# Fitting an antibody to the aromatic and charged face of SdhE

Aromatic rings favor burial, while charged side chains need water or a partner. This site on the FAD assembly factor SdhE, from a Gammaproteobacteria bacterium, presented both side by side, and we ranked antibody Fv variants against it. All structures and binding effects were a prediction model's estimates, presumably reasonable but never measured.

The target: MQTQTRDFSRLYWQCRRGMLELDLLLQGFMERRYHLLTRPQQRAFEQLLATSDQLLLEYLMGRTVPIDTEVANIVQQIRKAAEDQG

The starting antibody: VH: QVQLVQSGAEVKKPGASVKVSCKASGYTFPYAEFNWMRQAPGQGLEWMGWIATRPGITTYADKFQGRVTFTLDTSISTAYMELSRLRSDDTAVYYCARYGHSEDTGEREVIWGQGTLVTVSS VL: DVVMTQSPLSLPVTLGQPASISCRSSQSLLQSGGITLLHWYLQKPGQSPQLLIYEVSNRYSGVPDRFSGSGSGTDFTLKISRVEAEDVGVYYCMQEDPDSSTFGQGTKLEIK

This is the structural model for those sequences.
């Protein structure tokens, strides 16, 4: 997509949280799966990245499920992408 | 521990190009970013842009767009910055910096190279 | 581009006394998620810059607790509670942005 490089770079930058576990999960997802998302799914991912690091970790470790169903779906996609990596 | 070792000082004439290398030694995480900065003599720091190791993302500051190119050679853990059509006001110390994580602790790790003096004079 | 303005530009300090450096941005640095990518660097004489404080108030590994950062929005402050001889150098604030990161002009701290 023509606008993808700047939007992608900024979003990739936002994936950097300063915690190794979060950075590996989020940056790995950006590399492998982000290009496969529909535009509404991309917006849900952006919303997820607005979440605090502590709550984001709870979501991605599966300890808490987001109330927003679109965000919850993105969390599951991130977790599945990490499992496929191995 | 990761260290960044930059190539040696260079003297160039106006209109030439320079390519500065930045070799990362030690083990690195796959998701790291190299930023390039410069500092003219007696002046402050100026950001030139960044390149990510994975995925391959390259962004140049608007001031340098069209004159600067960042590349990576991951087989030798080396980042490169090439600046073309040099002018005398490009005389500066050029720095690379790597943003990443410690393999030992997982904590944030920010490391700068020692700097490379590029002198542009006629 | 976001302009970062530091004050003062020259800061002579007596050993053991506190020091304070101000940094103001031309626009708010608050991003989505409540994060503010405002950092402080020290460049000691003849050395590369080294990170002191990241994201306003977090001390980087190995940085003494006499250094602290605070602020929000457009106004930020670096404080040194008791200046030591090793603190001499030029201090830079920096706003991190993937399209256009910018540094302040620098504040030269010297022992008088």
């Amino acid at each position: 997509m023509q606008t993808q490089t700047r939007d992608f770079s900024r979003l990739y930058w936002q994936c950097r949280r300063g915690m190794l576990e979060l950075d590996l999960l989020l940056q790995g997802f950006m590399e492998r799966r982000y290009h496969l998302l529909t535009r509404p799914q991309q917006r849900a991912f952006e919303q997820l990245l607005a979440t605090s690091d502590q709550l984001l970790l709870e979501y991605l470790m599966g300890r808490t499920v987001p109330i927003d169903t679109e965000v919850a779906n993105i969390v599951q996609q991130i977790r599945k992408a990490a499992e496929d990596q191995g | 521990q990761v260290q960044l070792v930059q190539s040696g000082a260079e003297v160039k004439k106006p209109g030439a190009s320079v390519k500065v290398s930045c070799k990362a030694s030690g083990y690195t995480f796959p998701y790291a970013e190299f930023n390039w900065m410069r500092q003219a003599p007696g002046q402050g720091l100026e950001w030139m842009g960044w390149i990510a190791t994975r995925p391959g993302i390259t962004t140049y500051a608007d001031k340098f767009q069209g004159r600067v190119t960042f590349t990576l050679d991951t087989s030798i853990s080396t980042a490169y910055m090439e600046l073309s059509r040099l002018r005398s006001d490009d005389t500066a110390v050029y720095y690379c910096a790597r943003y990443g994580h410690s393999e030992d602790t997982g904590e944030r790790e920010v490391i700068w190279g020692q700097g490379t003096l590029v002198t542009v004079s006629s | 581009d976001v302009v970062m303005t530091q004050s003062p530009l020259s800061l002579p300090v007596t050993l053991g006394q506190p020091a304070s450096i101000s940094c103001r941005s031309s626009q708010s640095l608050l991003q989505s998620g409540g994060i503010t990518l405002l950092h402080w660097y020290l460049q000691k004489p003849g050395q590369s810059p080294q990170l002191l404080i990241y994201e306003v108030s977090n001390r980087y590994s190995g940085v003494p607790d006499r250094f602290s950062g605070s602020g929000s929005g457009t106004d930020f402050t670096l404080k040194i509670s008791r200046v030591e001889a090793e603190d001499v150098g030029v201090y830079y604030c920096m706003q991190e942005d993937p399209d256009s990161s910018t540094f302040g002009q620098g504040t030269k701290l010297e022992i008088k």

Numbering ran sequentially along each chain. Antibody residues are marked heavy or light, and unmarked residues are the target's. Each design came from the best so far, the parent sequence.

## Heavy E to L at 33

Changing heavy E to L at position 33 was predicted to impair binding. This CDR-H1 glutamate had touched W13 and formed a salt bridge with R16. Leucine could not pair that charge, and no reliable complex emerged.

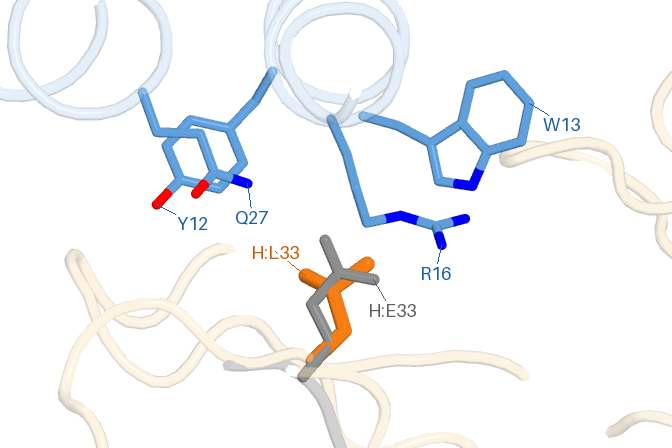
Heavy E (gray) to L (orange) at position 33, with target Y12, W13, R16 and Q27 in blue. Dashes in these pictures mark polar contacts in a single prediction; the text counts only contacts that most of the models share.

## Light D to E at 97

Light D to E at position 97 gave a poorer predicted binder. The CDR-L3 aspartate had paired with R10. Glutamate kept the charge, so length may have mattered, but its placement was uncertain.

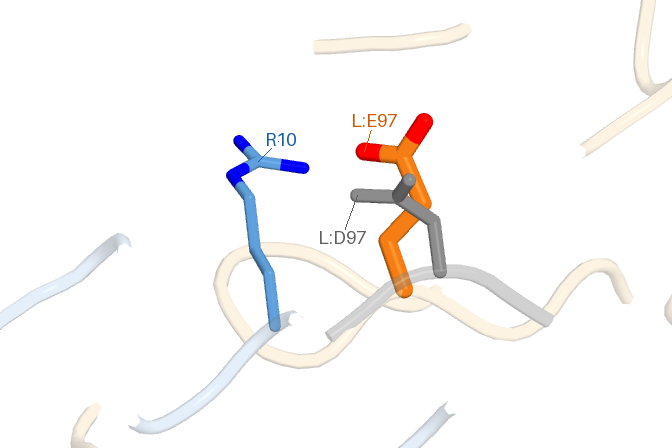
Light D to E at position 97, beside target R10.

## Heavy P to S at 55, light D to S at 99

Together, heavy P to S at position 55 and light D to S at position 99 were predicted to impair binding. The proline had rested against F8 and Y12, and the aspartate had bridged R6 and R10. Small, neutral serines probably served neither role, though no dependable structure confirmed this.

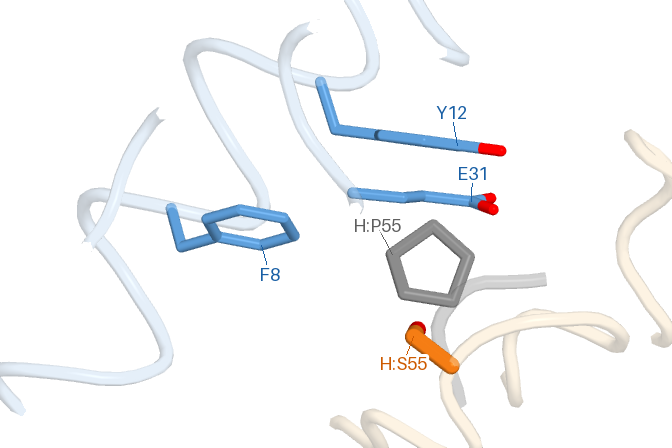
Heavy P to S at position 55, near target F8, Y12 and E31.

## Heavy E to F at 33

Heavy E to F at position 33 was predicted to improve binding greatly. Phenylalanine gave up the salt bridge but lay against Y12 as well as W13 and R16. A flat ring plausibly suited these aromatic and guanidinium groups better than glutamate or leucine. This became the parent sequence.

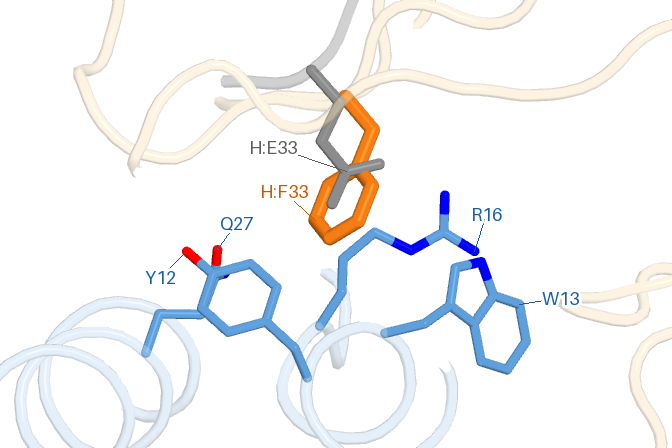
Heavy E to F at position 33, among target Y12, W13 and R16.

## Heavy F to Q at 33, R to N at 54

Heavy F to Q at position 33 with heavy R to N at position 54 made a far poorer predicted binder. The ring went, along with an arginine that had held E31 and the Y12 backbone. The antibody could not be placed confidently.

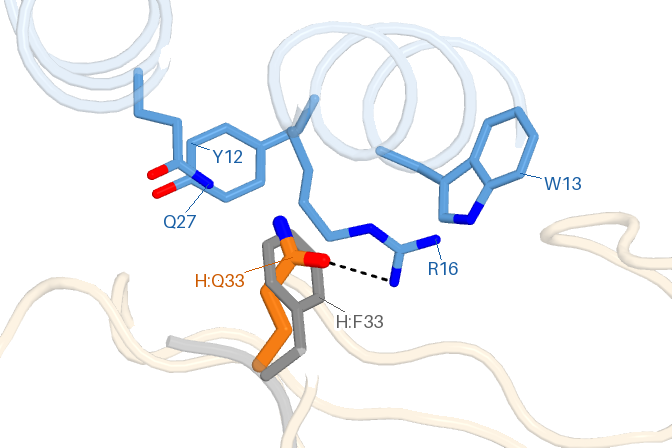
Heavy F to Q at position 33, with target Y12, W13 and R16.

## Heavy P to F at 55

Heavy P to F at position 55 was predicted to impair binding. Phenylalanine still touched Y12 and reached E31, but heavy R54 lost its backbone hydrogen bond to Y12. Proline may have kept CDR-H2 in shape.

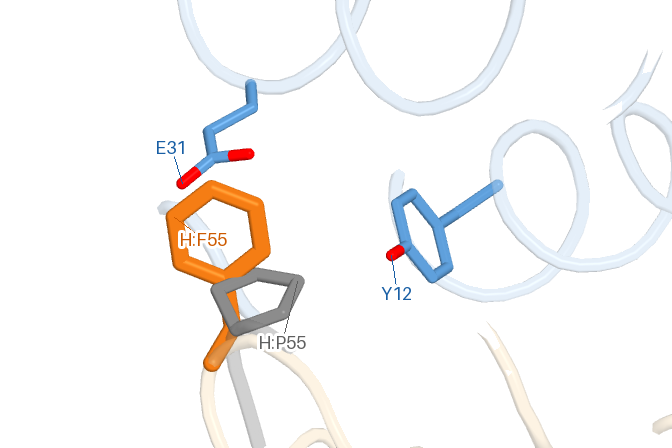
Heavy P to F at position 55, beside target Y12 and E31.

## Heavy W to A at 50, light E to Y at 96

Heavy W to A at position 50 plus light E to Y at position 96 was predicted to impair binding severely. Both original residues had flanked W13, with the tryptophan also meeting S9 and the glutamate pairing with R16. The new contacts could not be resolved.

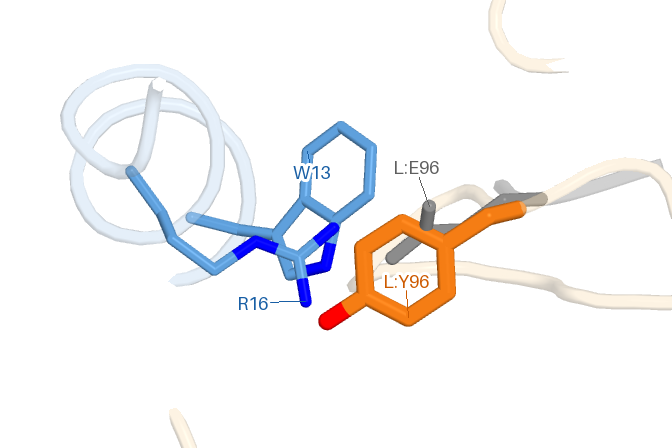
Light E to Y at position 96, overlaid on the parent's pose with target W13 and R16.

## Heavy Y to H at 31, light P to Q at 98

Heavy Y to H at position 31 and light P to Q at position 98 yielded a much poorer predicted binder. Histidine kept the hydrogen bond to E31 but left L24 and Q27. Glutamine still touched R10 and W13, yet light D97 and light D99 lost their bridges to R10, perhaps because CDR-L3 loosened.

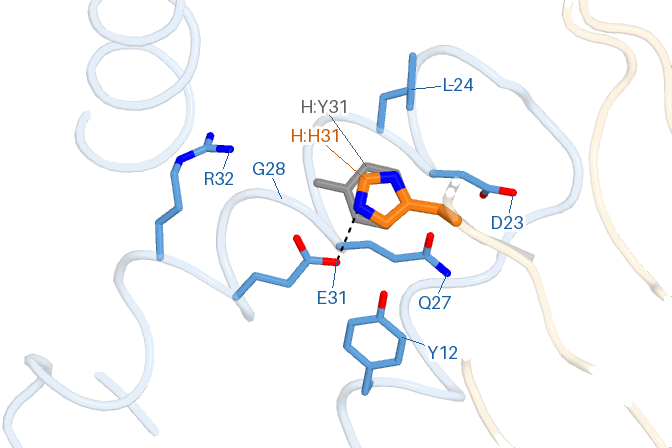
Heavy Y to H at position 31, near target L24, Q27 and E31.

## Heavy F to V at 33, light D to A at 97

Heavy F to V at position 33 with light D to A at position 97 was predicted to impair binding sharply. No trustworthy pose resulted. Valine was presumably too short to span Y12, W13 and R16, and alanine had no charge for R10.

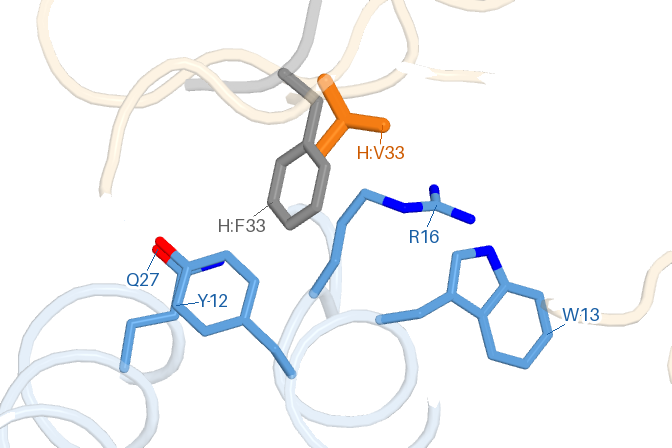
Heavy F to V at position 33, with target Y12, W13 and R16.

## Heavy I to V at 57, H to Y at 101

Heavy I to V at position 57 and heavy H to Y at position 101 produced a better predicted binder. Valine retained F8 and S9 but released Y12. In CDR-H3, tyrosine kept histidine's contacts with G18, M19, L20 and D23 and added a hydrogen bond to the M19 backbone, while heavy Y99 gained one to the G18 backbone. Satisfying this target loop's polar groups may have helped. Both changes were kept.

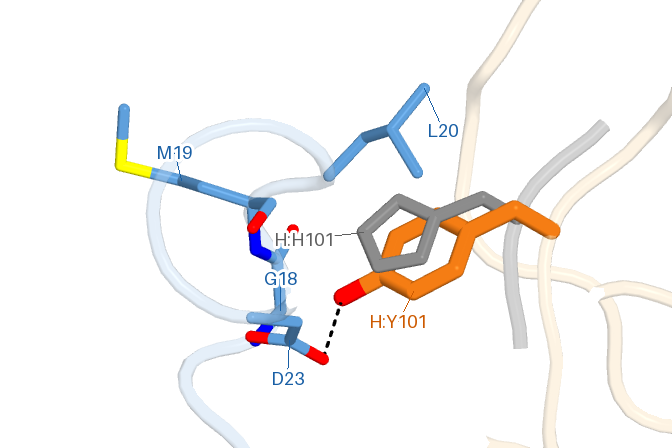
Heavy H to Y at position 101, against target G18, M19, L20 and D23.

## Heavy P to M at 55, light D to I at 97

Heavy P to M at position 55 plus light D to I at position 97 was predicted to impair binding. Methionine reached beyond Y12 to Q2, F8 and E31, but heavy Y31, heavy R54 and heavy Y99 lost hydrogen bonds, again suggesting a structural role for proline. Light position 97 made no lasting contact in either design.

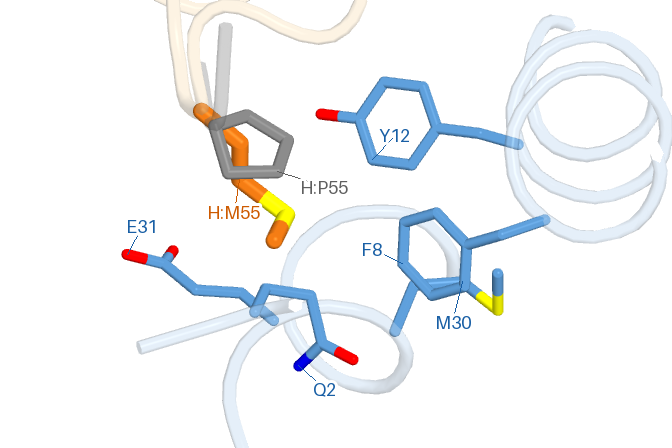
Heavy P to M at position 55, among target Q2, F8, Y12 and E31.

## Heavy Y to W at 31, Y to T at 101

With heavy Y to W at position 31 and heavy Y to T at position 101, the design was a far poorer predicted binder. Tryptophan preserved the packing but dropped hydrogen bonds to E31 and R32. Threonine held L20 and D23 but let go of G18 and M19. New backbone bonds elsewhere in CDR-H3 apparently did not compensate.

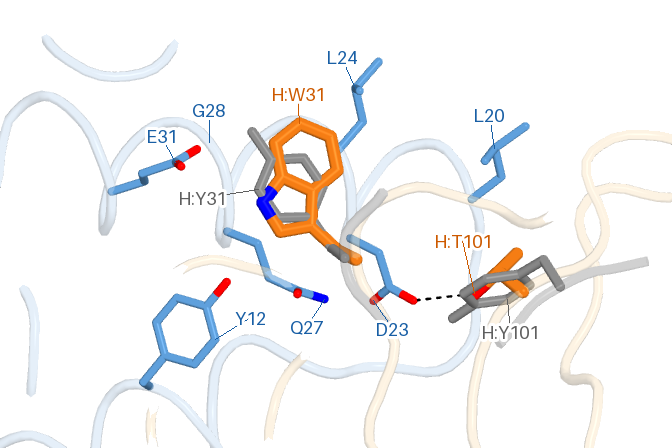
Heavy Y to W at position 31 and Y to T at position 101, with target L20, D23, L24 and E31.

## Light G to N at 33, I to K at 35

Light G to N at position 33 and light I to K at position 35 were predicted to improve binding. In CDR-L1, asparagine traded glycine's backbone hydrogen bond with A50 for packing. Where isoleucine had lacked a stable partner, lysine lay against R17, bonded to its backbone and paired with D53. That pairing plausibly contributed, though neither change was tested alone. Both entered the parent sequence.

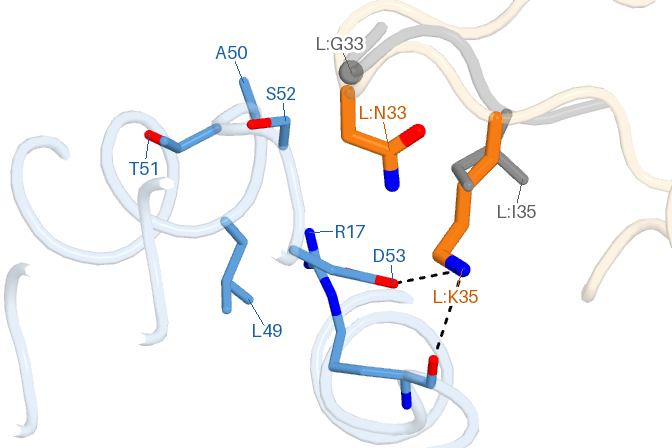
Light G to N at position 33 and I to K at position 35, near target R17, A50 and D53.

## Heavy Y to P at 101, light D to Q at 99

Heavy Y to P at position 101 with light D to Q at position 99 gave a much poorer predicted binder. Proline touched M19, L20 and D23 but could donate no hydrogen bonds. Neutral glutamine only grazed R6 and R10, forfeiting the R10 salt bridge.

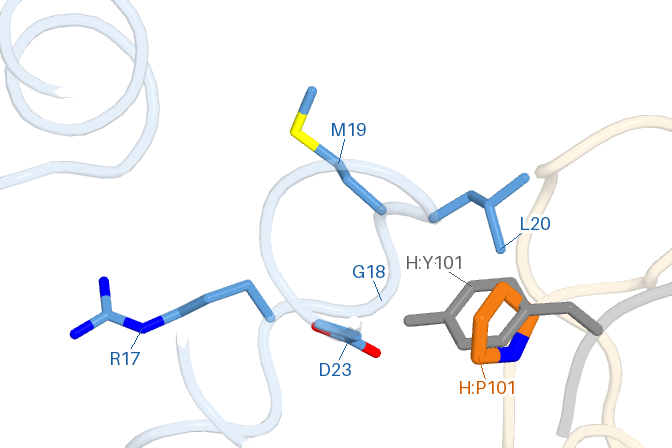
Heavy Y to P at position 101, beside target G18, M19, L20 and D23.

## Heavy F to E at 33, light N to L at 33

Heavy F to E at position 33 and light N to L at position 33 were predicted to impair binding greatly. Glutamate regained the R16 bridge but abandoned Y12 and W13, while leucine added T51 to the A50 contact. The earlier single change pointed to the lost ring as a likely cause.

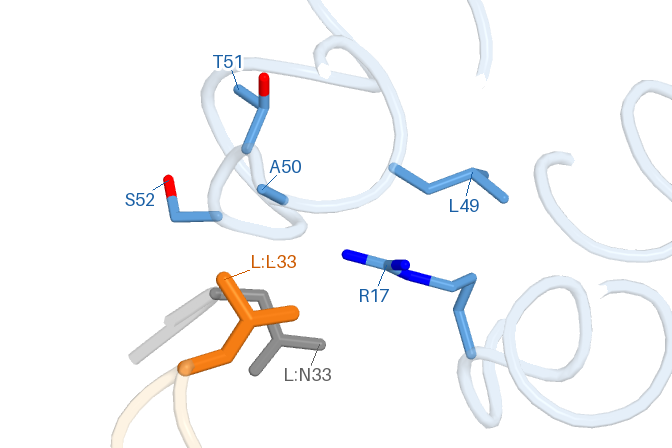
Light N to L at position 33, near target A50 and T51.

## Heavy G to L at 106, light E to Y at 96

Heavy G to L at position 106 plus light E to Y at position 96 made a poorer predicted binder. Leucine settled against L20, which glycine had only brushed. Tyrosine kept W13 but lost the bridge to R16, which now sat near heavy R108, possibly repelling it.

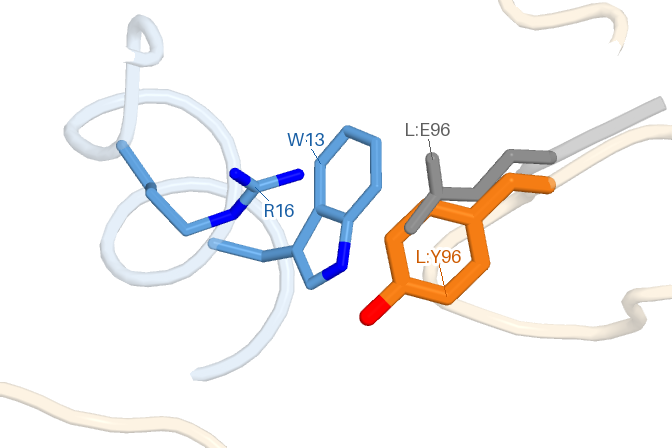
Light E to Y at position 96, beside target W13 and R16.

## Light N to G at 33, E to Q at 96

Light N to G at position 33 with light E to Q at position 96 was predicted to impair binding. Glycine recovered its backbone bond with A50. Glutamine reduced the R16 salt bridge to a hydrogen bond, and heavy R108 again lay near R16, suggesting that a negative charge mattered here.

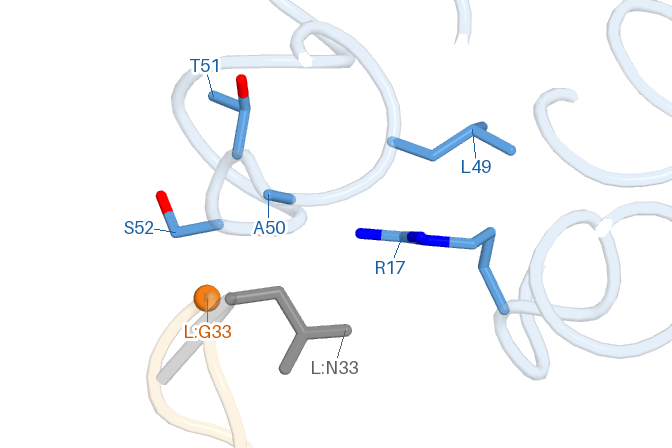
Light N to G at position 33, near target R17 and A50.

## Heavy W to V at 50, Y to L at 101

Heavy W to V at position 50 and heavy Y to L at position 101 left a far poorer predicted binder. Valine no longer reached S9 or W13. Leucine matched tyrosine's packing partners but offered them no hydrogen bonds. Either loss could have been responsible.

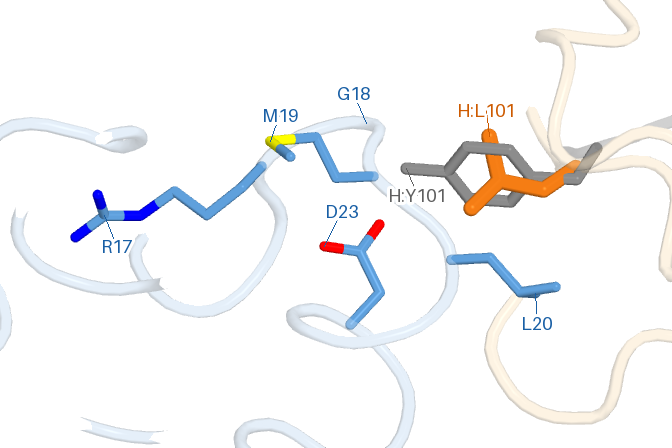
Heavy Y to L at position 101, against target G18, M19, L20 and D23.

## What the predictions favored

The best design, a far better predicted binder than the start, carried heavy F33, V57 and Y101 with light N33 and K35.

Its sequence: VH: QVQLVQSGAEVKKPGASVKVSCKASGYTFPYAFFNWMRQAPGQGLEWMGWIATRPGVTTYADKFQGRVTFTLDTSISTAYMELSRLRSDDTAVYYCARYGYSEDTGEREVIWGQGTLVTVSS VL: DVVMTQSPLSLPVTLGQPASISCRSSQSLLQSNGKTLLHWYLQKPGQSPQLLIYEVSNRYSGVPDRFSGSGSGTDFTLKISRVEAEDVGVYYCMQEDPDSSTFGQGTKLEIK

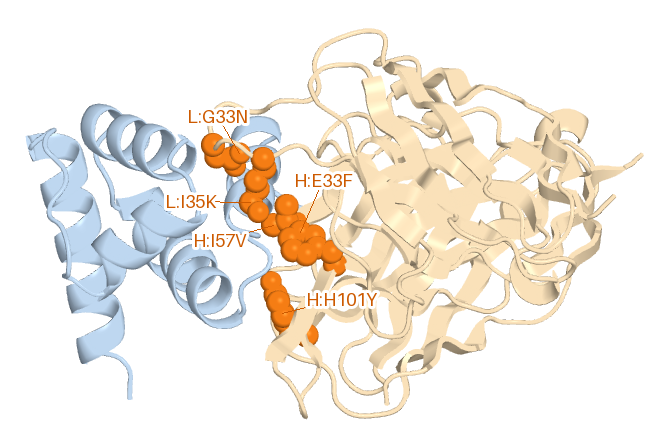
The final complex, with the target pale blue, the antibody pale orange and changed side chains as orange spheres.

The predictions most clearly favored an aromatic ring at heavy 33, against Y12, W13 and R16. Paired changes, less conclusive, supported a large ring at heavy 50 and tyrosines that both packed and hydrogen-bonded at heavy 31 and 101. They also favored complementary charges: acids at light 96 and 99 for R16 and R10, and lysine at light 35 for D53.

They disfavored shrinking those rings, neutralizing those acids or replacing heavy P55, and added packing generally did not make up for lost hydrogen bonds.